The target is enolase-phosphatase E1 from the insect *Clastoptera arizonana*, shown here as a sequence that may be only one domain of it: MLNYAKYKCVFDLYFSIYDDVEPCLQKWKNLGKSICVYSSGSVQAQKLLFGKTEKGNLLPLFSAYFDTNVGQKIESKSYTRIAQKLNCQPKDILFLTDVSKEARAAAEAGLQAVLLSRPGNAPLSSQDYKDFLVISNFNELNVL
The starting binder is a nanobody, numbered, like the target, sequentially along the chain shown: EVQLVESGGGLVQAGGSLRLSCVASGIIFSRNFMAWYRQPPGNERDWVATIVRRGTVYADSVKGRFTVSRDNAKNTLYLQMNSLEPEDTATYYCWDDSNKIWGQGTLVTVSS

Predicted starting complex, target first:
Amino acid sequence: MLNYAKYKCVFDLYFSIYDDVEPCLQKWKNLGKSICVYSSGSVQAQKLLFGKTEKGNLLPLFSAYFDTNVGQKIESKSYTRIAQKLNCQPKDILFLTDVSKEARAAAEAGLQAVLLSRPGNAPLSSQDYKDFLVISNFNELNVL
Amino acid sequence: EVQLVESGGGLVQAGGSLRLSCVASGIIFSRNFMAWYRQPPGNERDWVATIVRRGTVYADSVKGRFTVSRDNAKNTLYLQMNSLEPEDTATYYCWDDSNKIWGQGTLVTVSS
């Protein structure tokens, strides 16, 4: 089980379109988790989207924002830089993505990566299921 | 090199509709953040709408009247504008936030 006192949660912005995401982020914040965004969209674009959601302004949920200025999402060095900027060990960062190459890059840097298998996404490989925890929505993740 | 070309602007009476297109030459990824901005005469460029995958968000002034969409097979971003008002008069720009590229703009004039 994840140690809630040691984890920072990082996820890509477009997950916010799914109904399970906002309630789970509220719950995790209430448990004391630090929630961060890492997306190919600029920090400005991220703030526009999160500031005008159907659930209202979600910006208060987030502690930090990263875009490709820190590096590409498929490069392990990007995740090393994120851990440095967050002033924590890579092993204390939970990274949520639906892209196998991103999960592998994060894991190479020492992050704990979880793969999302969302409806309509391309199938994940059998190796992905062997190498990572695979969930279909954020509710399946037991964050303590 | 990626270029964005807007079209579909013109003169329209208040209450009318227009559909703008933004065609990309080059590669548009389905995960790219794409947006519409507009610049009213003599004013700064204002954000109108953003789309990423199927997620959309709109400026309050256009919500319910404008719809942004994309057709990834055609590398095209659309803005359907309904119930147009004179205050919607502006040059409309397509923005690829992921690649940091502006289009050339298309002028929309809404007459009373």
All the structures described here are predicted, and every judgment about binding is inferred from them; none has been measured.

The first design makes three changes to the starting nanobody: Val52Phe in CDR2, and Ser98Asp and Lys100Arg in CDR3. Val52 packs against the target's Tyr14, while Ser98 and Lys100 make only slight contact, with the target's Ser40 and Ser42 respectively. The design is a better predicted binder than the start, so all three changes carry forward and it becomes the parent. Phe52 now reaches the target's Leu13, Tyr14 and Leu49. Asp98 hydrogen-bonds to Ser40 and to the backbone of Gly41, and Arg100 sits loosely near Ser40, Ser42, Asp67, Thr68 and Asn69. A larger nonpolar ring and a new hydrogen-bonding acid plausibly both help, but the changes came together and cannot be ranked.

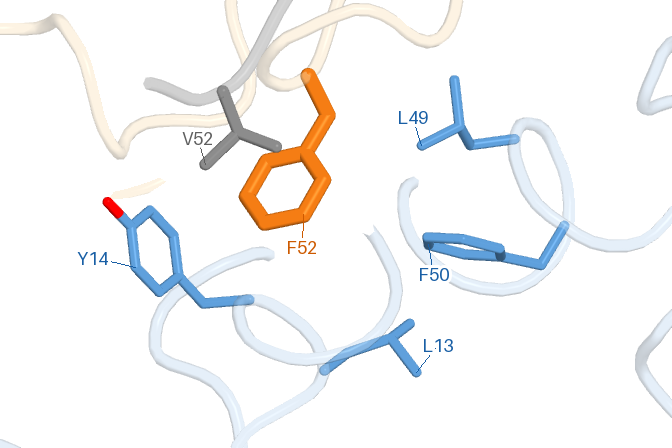
Val52Phe, with the old side chain in gray, the new one in orange and the target's Leu13, Tyr14, Leu49 and Phe50 in blue. In every panel, a dashed line is a polar contact in that particular model; only those that persist from model to model count as bonds in the text.

The next design combines Arg31Ile in CDR1, Gly55Ala in CDR2 and Asp97Arg in CDR3. In the parent, Arg31 packs on the target's Tyr14 and forms a salt bridge with its Asp98. Gly55 just grazes Leu49, and Asp97 hydrogen-bonds to Ser42 through both the side chain and the backbone of that serine. With all three changed, the design ranks far worse, and the parent stays. The model no longer places the binder with confidence, so no new contacts can be read. Removing one charge and reversing another may disrupt the polar contacts, though nothing here separates the three changes.

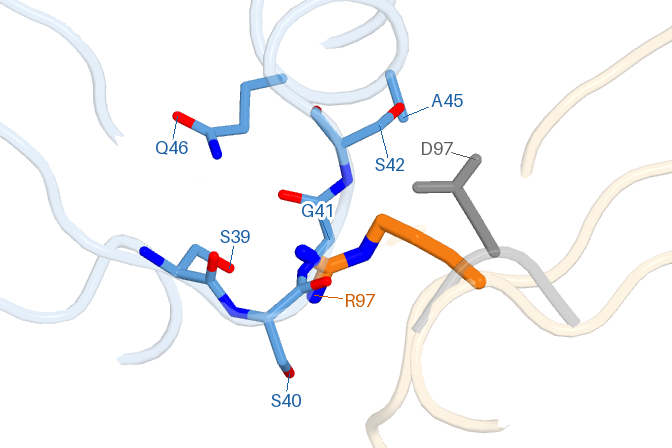
Asp97Arg laid onto the parent's pose, with the target's Ser39, Ser40, Gly41, Ser42, Ala45 and Gln46.

Phe33Met is a single change in CDR1. Phe33 lies against the target's Leu13, Gly41, Ala45, Gln46 and Leu49. The methionine design is expected to be a weaker binder, and the parent is kept. Met33 still touches all of those residues except Gln46, while binder residues Arg53 and Val57 lose contacts with Ile17 and Leu48. Losing the flat aromatic ring may matter, but such small shifts do not clearly explain the result.

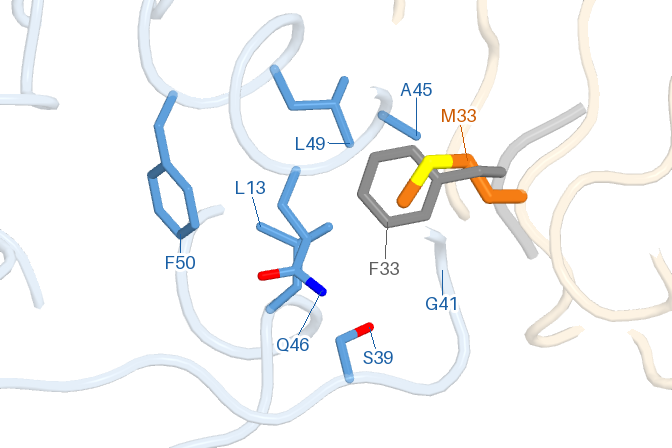
Phe33Met beside the target's Leu13, Ser39, Gly41, Ala45, Gln46, Leu49 and Phe50.

Arg31Tyr tests the CDR1 arginine alone, the residue that packs on the target's Tyr14 and pairs with its Asp98. This design ranks lower than the parent, which remains in place. Tyr31 finds no lasting contact. The binder's Arg53 takes over the salt bridge with Asp98, and Arg54 gains hydrogen bonds to Tyr18 and Asn121, yet Phe52 loses Leu13 and Arg53 loses Ile17. Tyrosine carries no positive charge to offer Asp98, which probably accounts for part of the drop.

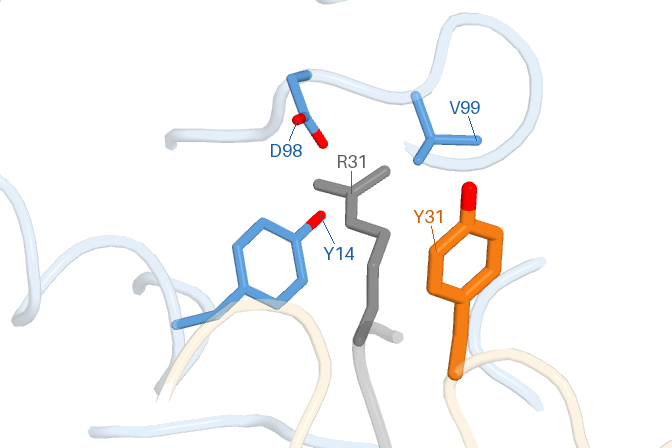
Arg31Tyr near the target's Tyr14, Asp98 and Val99.

Asp98Leu returns to CDR3. The binder's Asp98 (not to be confused with the target's own Asp98) hydrogen-bonds to the target's Ser40 and to the backbone of Gly41. Swapping it for leucine is predicted to destabilize the complex, and the change is dropped. Leu98 only brushes Ser40, and Arg31 loses both its packing on Tyr14 and its salt bridge. Phe33 gains Tyr14 and Tyr37 gains a hydrogen bond to Gln44, without making up the difference. The likely reason is simple: a leucine side chain cannot hydrogen-bond.

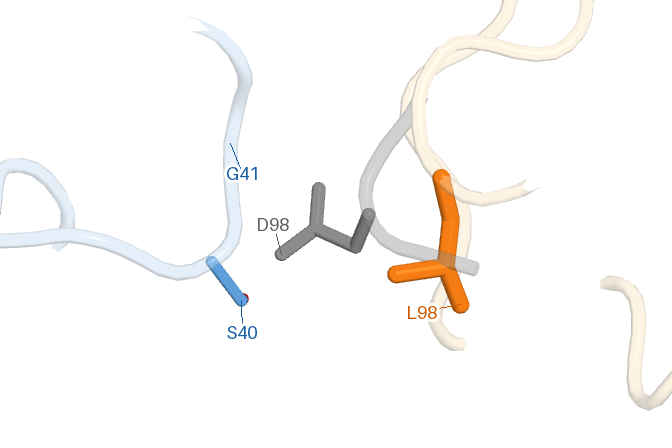
Asp98Leu facing the target's Ser40 and Gly41.

Arg100Glu reverses a charge in CDR3. Arg100 is only loosely engaged in the parent, near the target's Ser40, Ser42, Asp67, Thr68 and Asn69. Even so, the glutamate design ranks far worse, and the parent stands. The binder is no longer confidently placed, so its contacts cannot be compared. Repulsion between Glu100 and the negatively charged Asp67 is a reasonable inference.

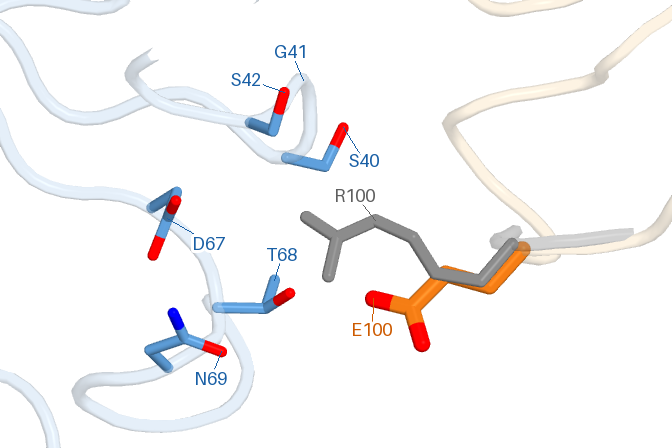
Arg100Glu laid onto the parent's pose, with the target's Ser40, Gly41, Ser42, Asp67, Thr68 and Asn69.

Another design joins Phe33Met to Arg54Tyr in CDR2 and Asp97Gly in CDR3. Phe33 fills its nonpolar site as before, Arg54 lightly touches the target's Ile17, and Asp97 holds Ser42 by hydrogen bonds. The combination is a far poorer predicted binder and is set aside, again with no reliable placement to read. Phe33Met alone cost less than this, so the rest of the loss comes with the other two changes. Glycine has no side chain to hydrogen-bond to Ser42, which may contribute, but Arg54Tyr is not ruled out.

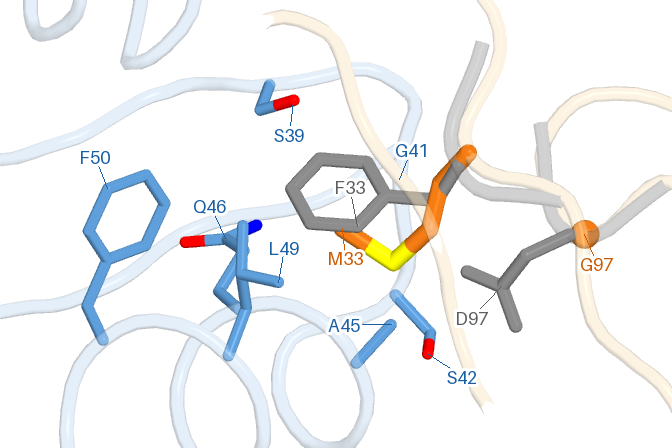
Phe33Met and Asp97Gly laid onto the parent's pose, with the target's Ser39, Gly41, Ser42, Ala45, Gln46, Leu49 and Phe50.

Gly55Arg puts a long, charged side chain in CDR2 where glycine merely grazes the target's Leu49. The change is predicted to stabilize the complex, and this design becomes the new parent. Arg55 packs on Leu49 and Phe50 and hydrogen-bonds to the backbone of Ser16. The binder's Asp97 also gains contact with Ala45, while Val57 loses Leu48. The gain probably reflects reach, since glycine has no side chain to extend.

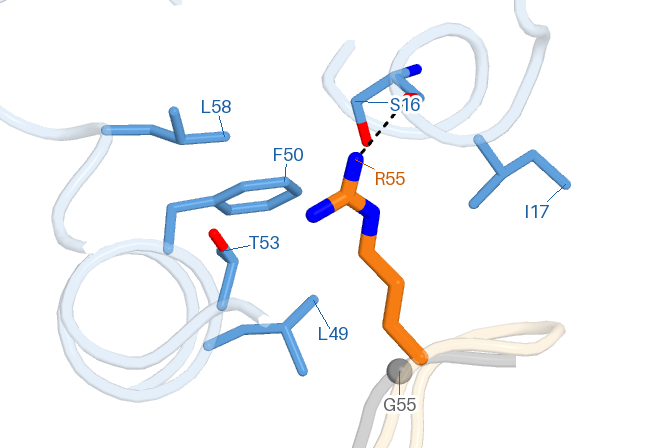
Gly55Arg near the target's Ser16, Ile17, Leu49, Phe50, Thr53 and Leu58.

Phe33Ile, Arg55Met and Arg100Met are then tried together. In the new parent, Phe33 packs on the target's Gly41, Ala45, Gln46 and Leu49, and Arg55 makes the contacts just described. Arg100 is now better engaged, packing on Ser42, pairing with Asp67 and hydrogen-bonding to Thr68. The design ranks about level with the parent, which is retained. Ile33 packs on Leu13, Ala45 and Leu49, Met55 keeps only Leu49, and Met100 makes no steady contact. Uncharged methionine cannot pair with Asp67, but a gain elsewhere may be hiding that cost.

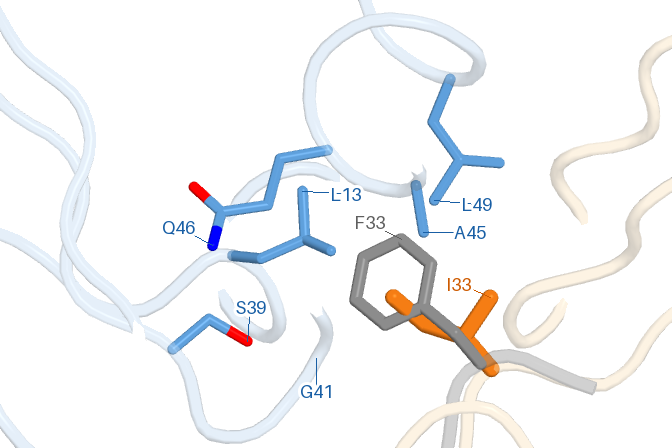
Phe33Ile beside the target's Leu13, Ser39, Gly41, Ala45, Gln46 and Leu49.

Arg31Lys keeps the positive charge in CDR1 but changes the group that carries it. Arg31 still packs on the target's Tyr14 and pairs with its Asp98. The lysine design ranks worse, so arginine stays. Lys31 holds no steady contact, and Arg53, Arg55 and the binder's Asp98 each lose one. Charge alone appears not to be enough here; arginine's broader, flatter head group may be better suited to touching Tyr14 and Asp98 together.

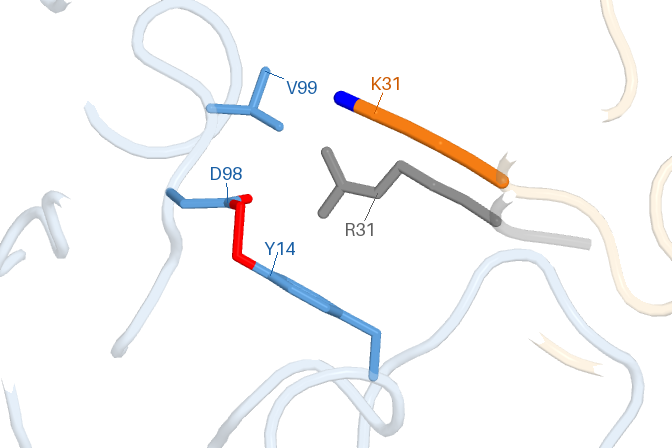
Arg31Lys near the target's Tyr14, Asp98 and Val99.

Arg55Glu reverses the charge at the CDR2 position that packs on the target's Leu49 and Phe50 and bonds to the backbone of Ser16. The outcome is essentially unchanged, and the parent is kept. Glu55 retains Leu49 but loses the other two contacts, while Phe33 gains Leu13 and Trp47 gains Lys52. Positive charge therefore seems inessential at this position, perhaps because either side chain is long enough to reach Leu49.

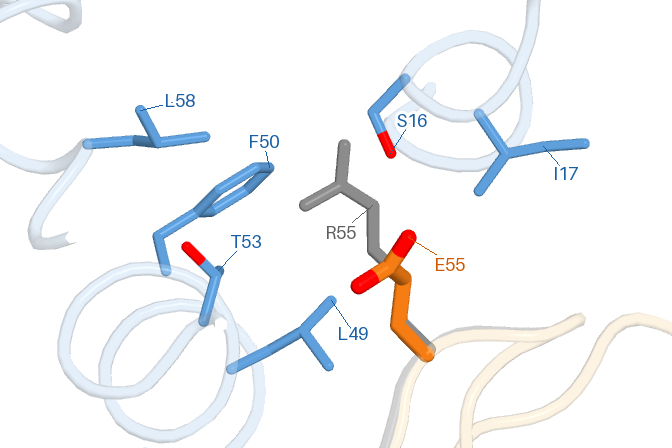
Arg55Glu near the target's Ser16, Ile17, Leu49, Phe50, Thr53 and Leu58.

Phe33Ile now stands alone, replacing the ring that packs on the target's Gly41, Ala45, Gln46 and Leu49. It is expected to be a stronger binder and becomes the parent. Ile33 packs on Leu13, Ala45 and Leu49, and Phe52 gains Ile17, although Arg55, Val57 and Asp97 each give up a contact. A smaller, branched nonpolar side chain may suit this patch better. The result also suggests that the two methionines tried alongside it earlier together offset its benefit.

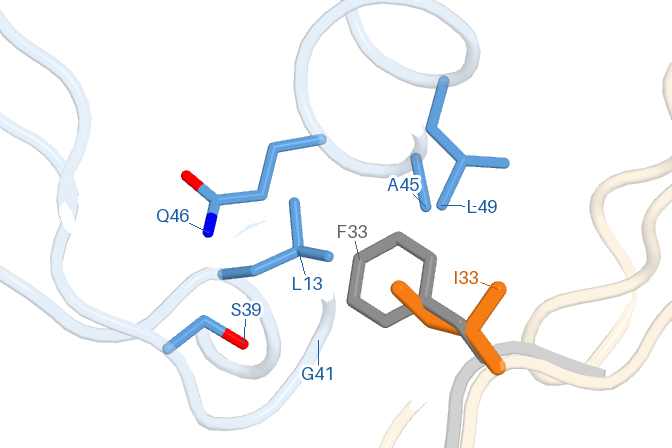
Phe33Ile, as a single change, beside the target's Leu13, Ser39, Gly41, Ala45, Gln46 and Leu49.

Ile33Pro keeps the same position nonpolar but rigid. Ile33 rests on the target's Leu13, Ala45 and Leu49. With proline the design ranks far lower, and isoleucine remains. Pro33 touches only Gly41, and a new salt bridge from the binder's Asp60 to Lys52 does not compensate. Proline's ring restricts the backbone and offers less side chain to fill the patch, a likely cause.

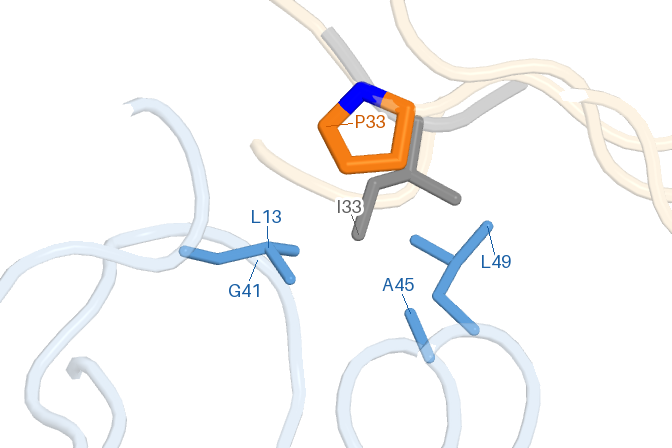
Ile33Pro near the target's Leu13, Gly41, Ala45 and Leu49.

Ile28Asp in CDR1 joins Arg53Asp and Tyr58Lys in CDR2. Ile28 has no steady contact, Arg53 packs on the target's Tyr14 and Ile17 and hydrogen-bonds to Tyr14, and Tyr58 scarcely meets Lys52. Together the changes give a better predicted binder, and all three carry forward in the new parent. Yet Asp53 keeps only Ile17, Asp28 and Lys58 touch nothing steadily, and Arg55 loses Leu49. The contacts do not explain the improvement, and no single change can claim it.

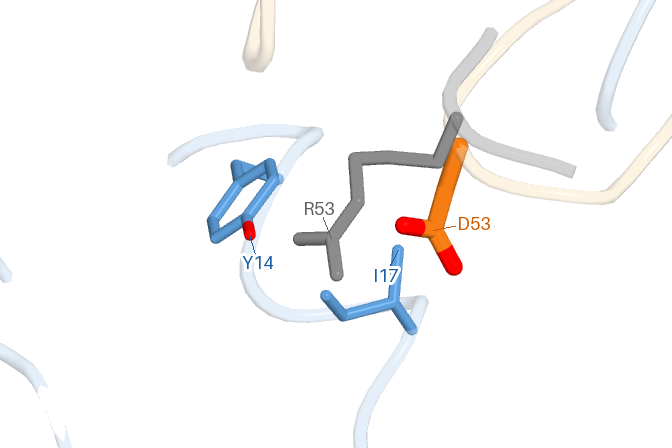
Arg53Asp near the target's Tyr14 and Ile17.

Phe52Tyr adds a hydroxyl to the CDR2 ring that packs on the target's Leu13, Tyr14, Ile17 and Leu49. The design ranks about the same, so the parent keeps its phenylalanine. Tyr52 gains a hydrogen bond to the backbone of Tyr14 but loses Ile17, and Arg31 gains one to Asn121. The added polar contact and the lost nonpolar one may roughly cancel.

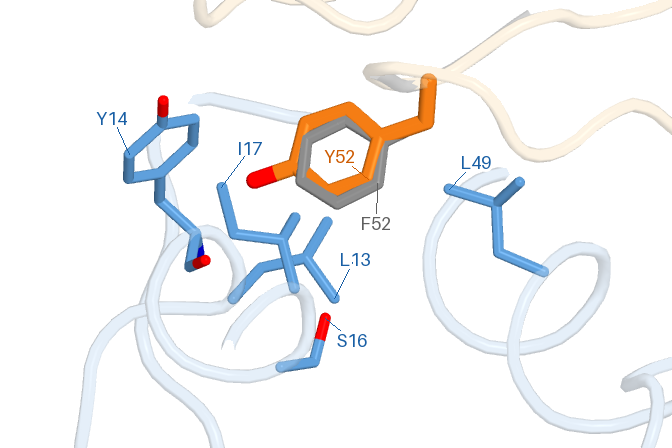
Phe52Tyr beside the target's Leu13, Tyr14, Ser16, Ile17 and Leu49.

The best design overall is therefore the parent carrying Asp28, Asp53 and Lys58, which ranks far better than the starting nanobody: EVQLVESGGGLVQAGGSLRLSCVASGIDFSRNIMAWYRQPPGNERDWVATIFDRRTVKADSVKGRFTVSRDNAKNTLYLQMNSLEPEDTATYYCWDDDNRIWGQGTLVTVSS

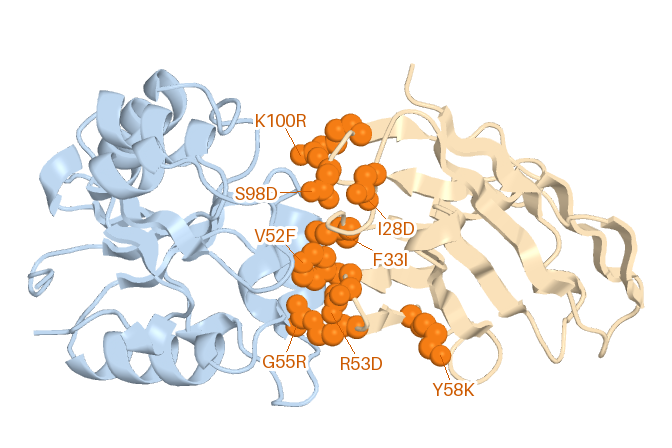
The whole final complex, with the target in pale blue, the binder in pale orange and the side chains that differ from the start as orange spheres.

For this target, the predictions favor a nonpolar center with polar contacts around it. Position 33 does best with isoleucine against Leu13, Ala45 and Leu49; proline is the choice to avoid. Position 52 suits an aromatic ring, with phenylalanine and tyrosine nearly equal. Trp47, Thr50 and Val57 add contacts around Leu48, Leu49 and Lys52, but were never varied. Position 31 favors arginine specifically, facing Tyr14 and Asp98, since both tyrosine and lysine rank worse. In CDR3, an acid at 98 serves Ser40 and Gly41 better than leucine does. An acid at 97 appears valuable for Ser42, though its replacements were tested only in combinations. Position 100 favors a positive charge near Asp67 and should not be made negative. Position 55 gains from arginine over glycine, yet glutamate does about as well. The benefit of Asp28, Asp53 and Lys58 is predicted only for the trio and remains unexplained.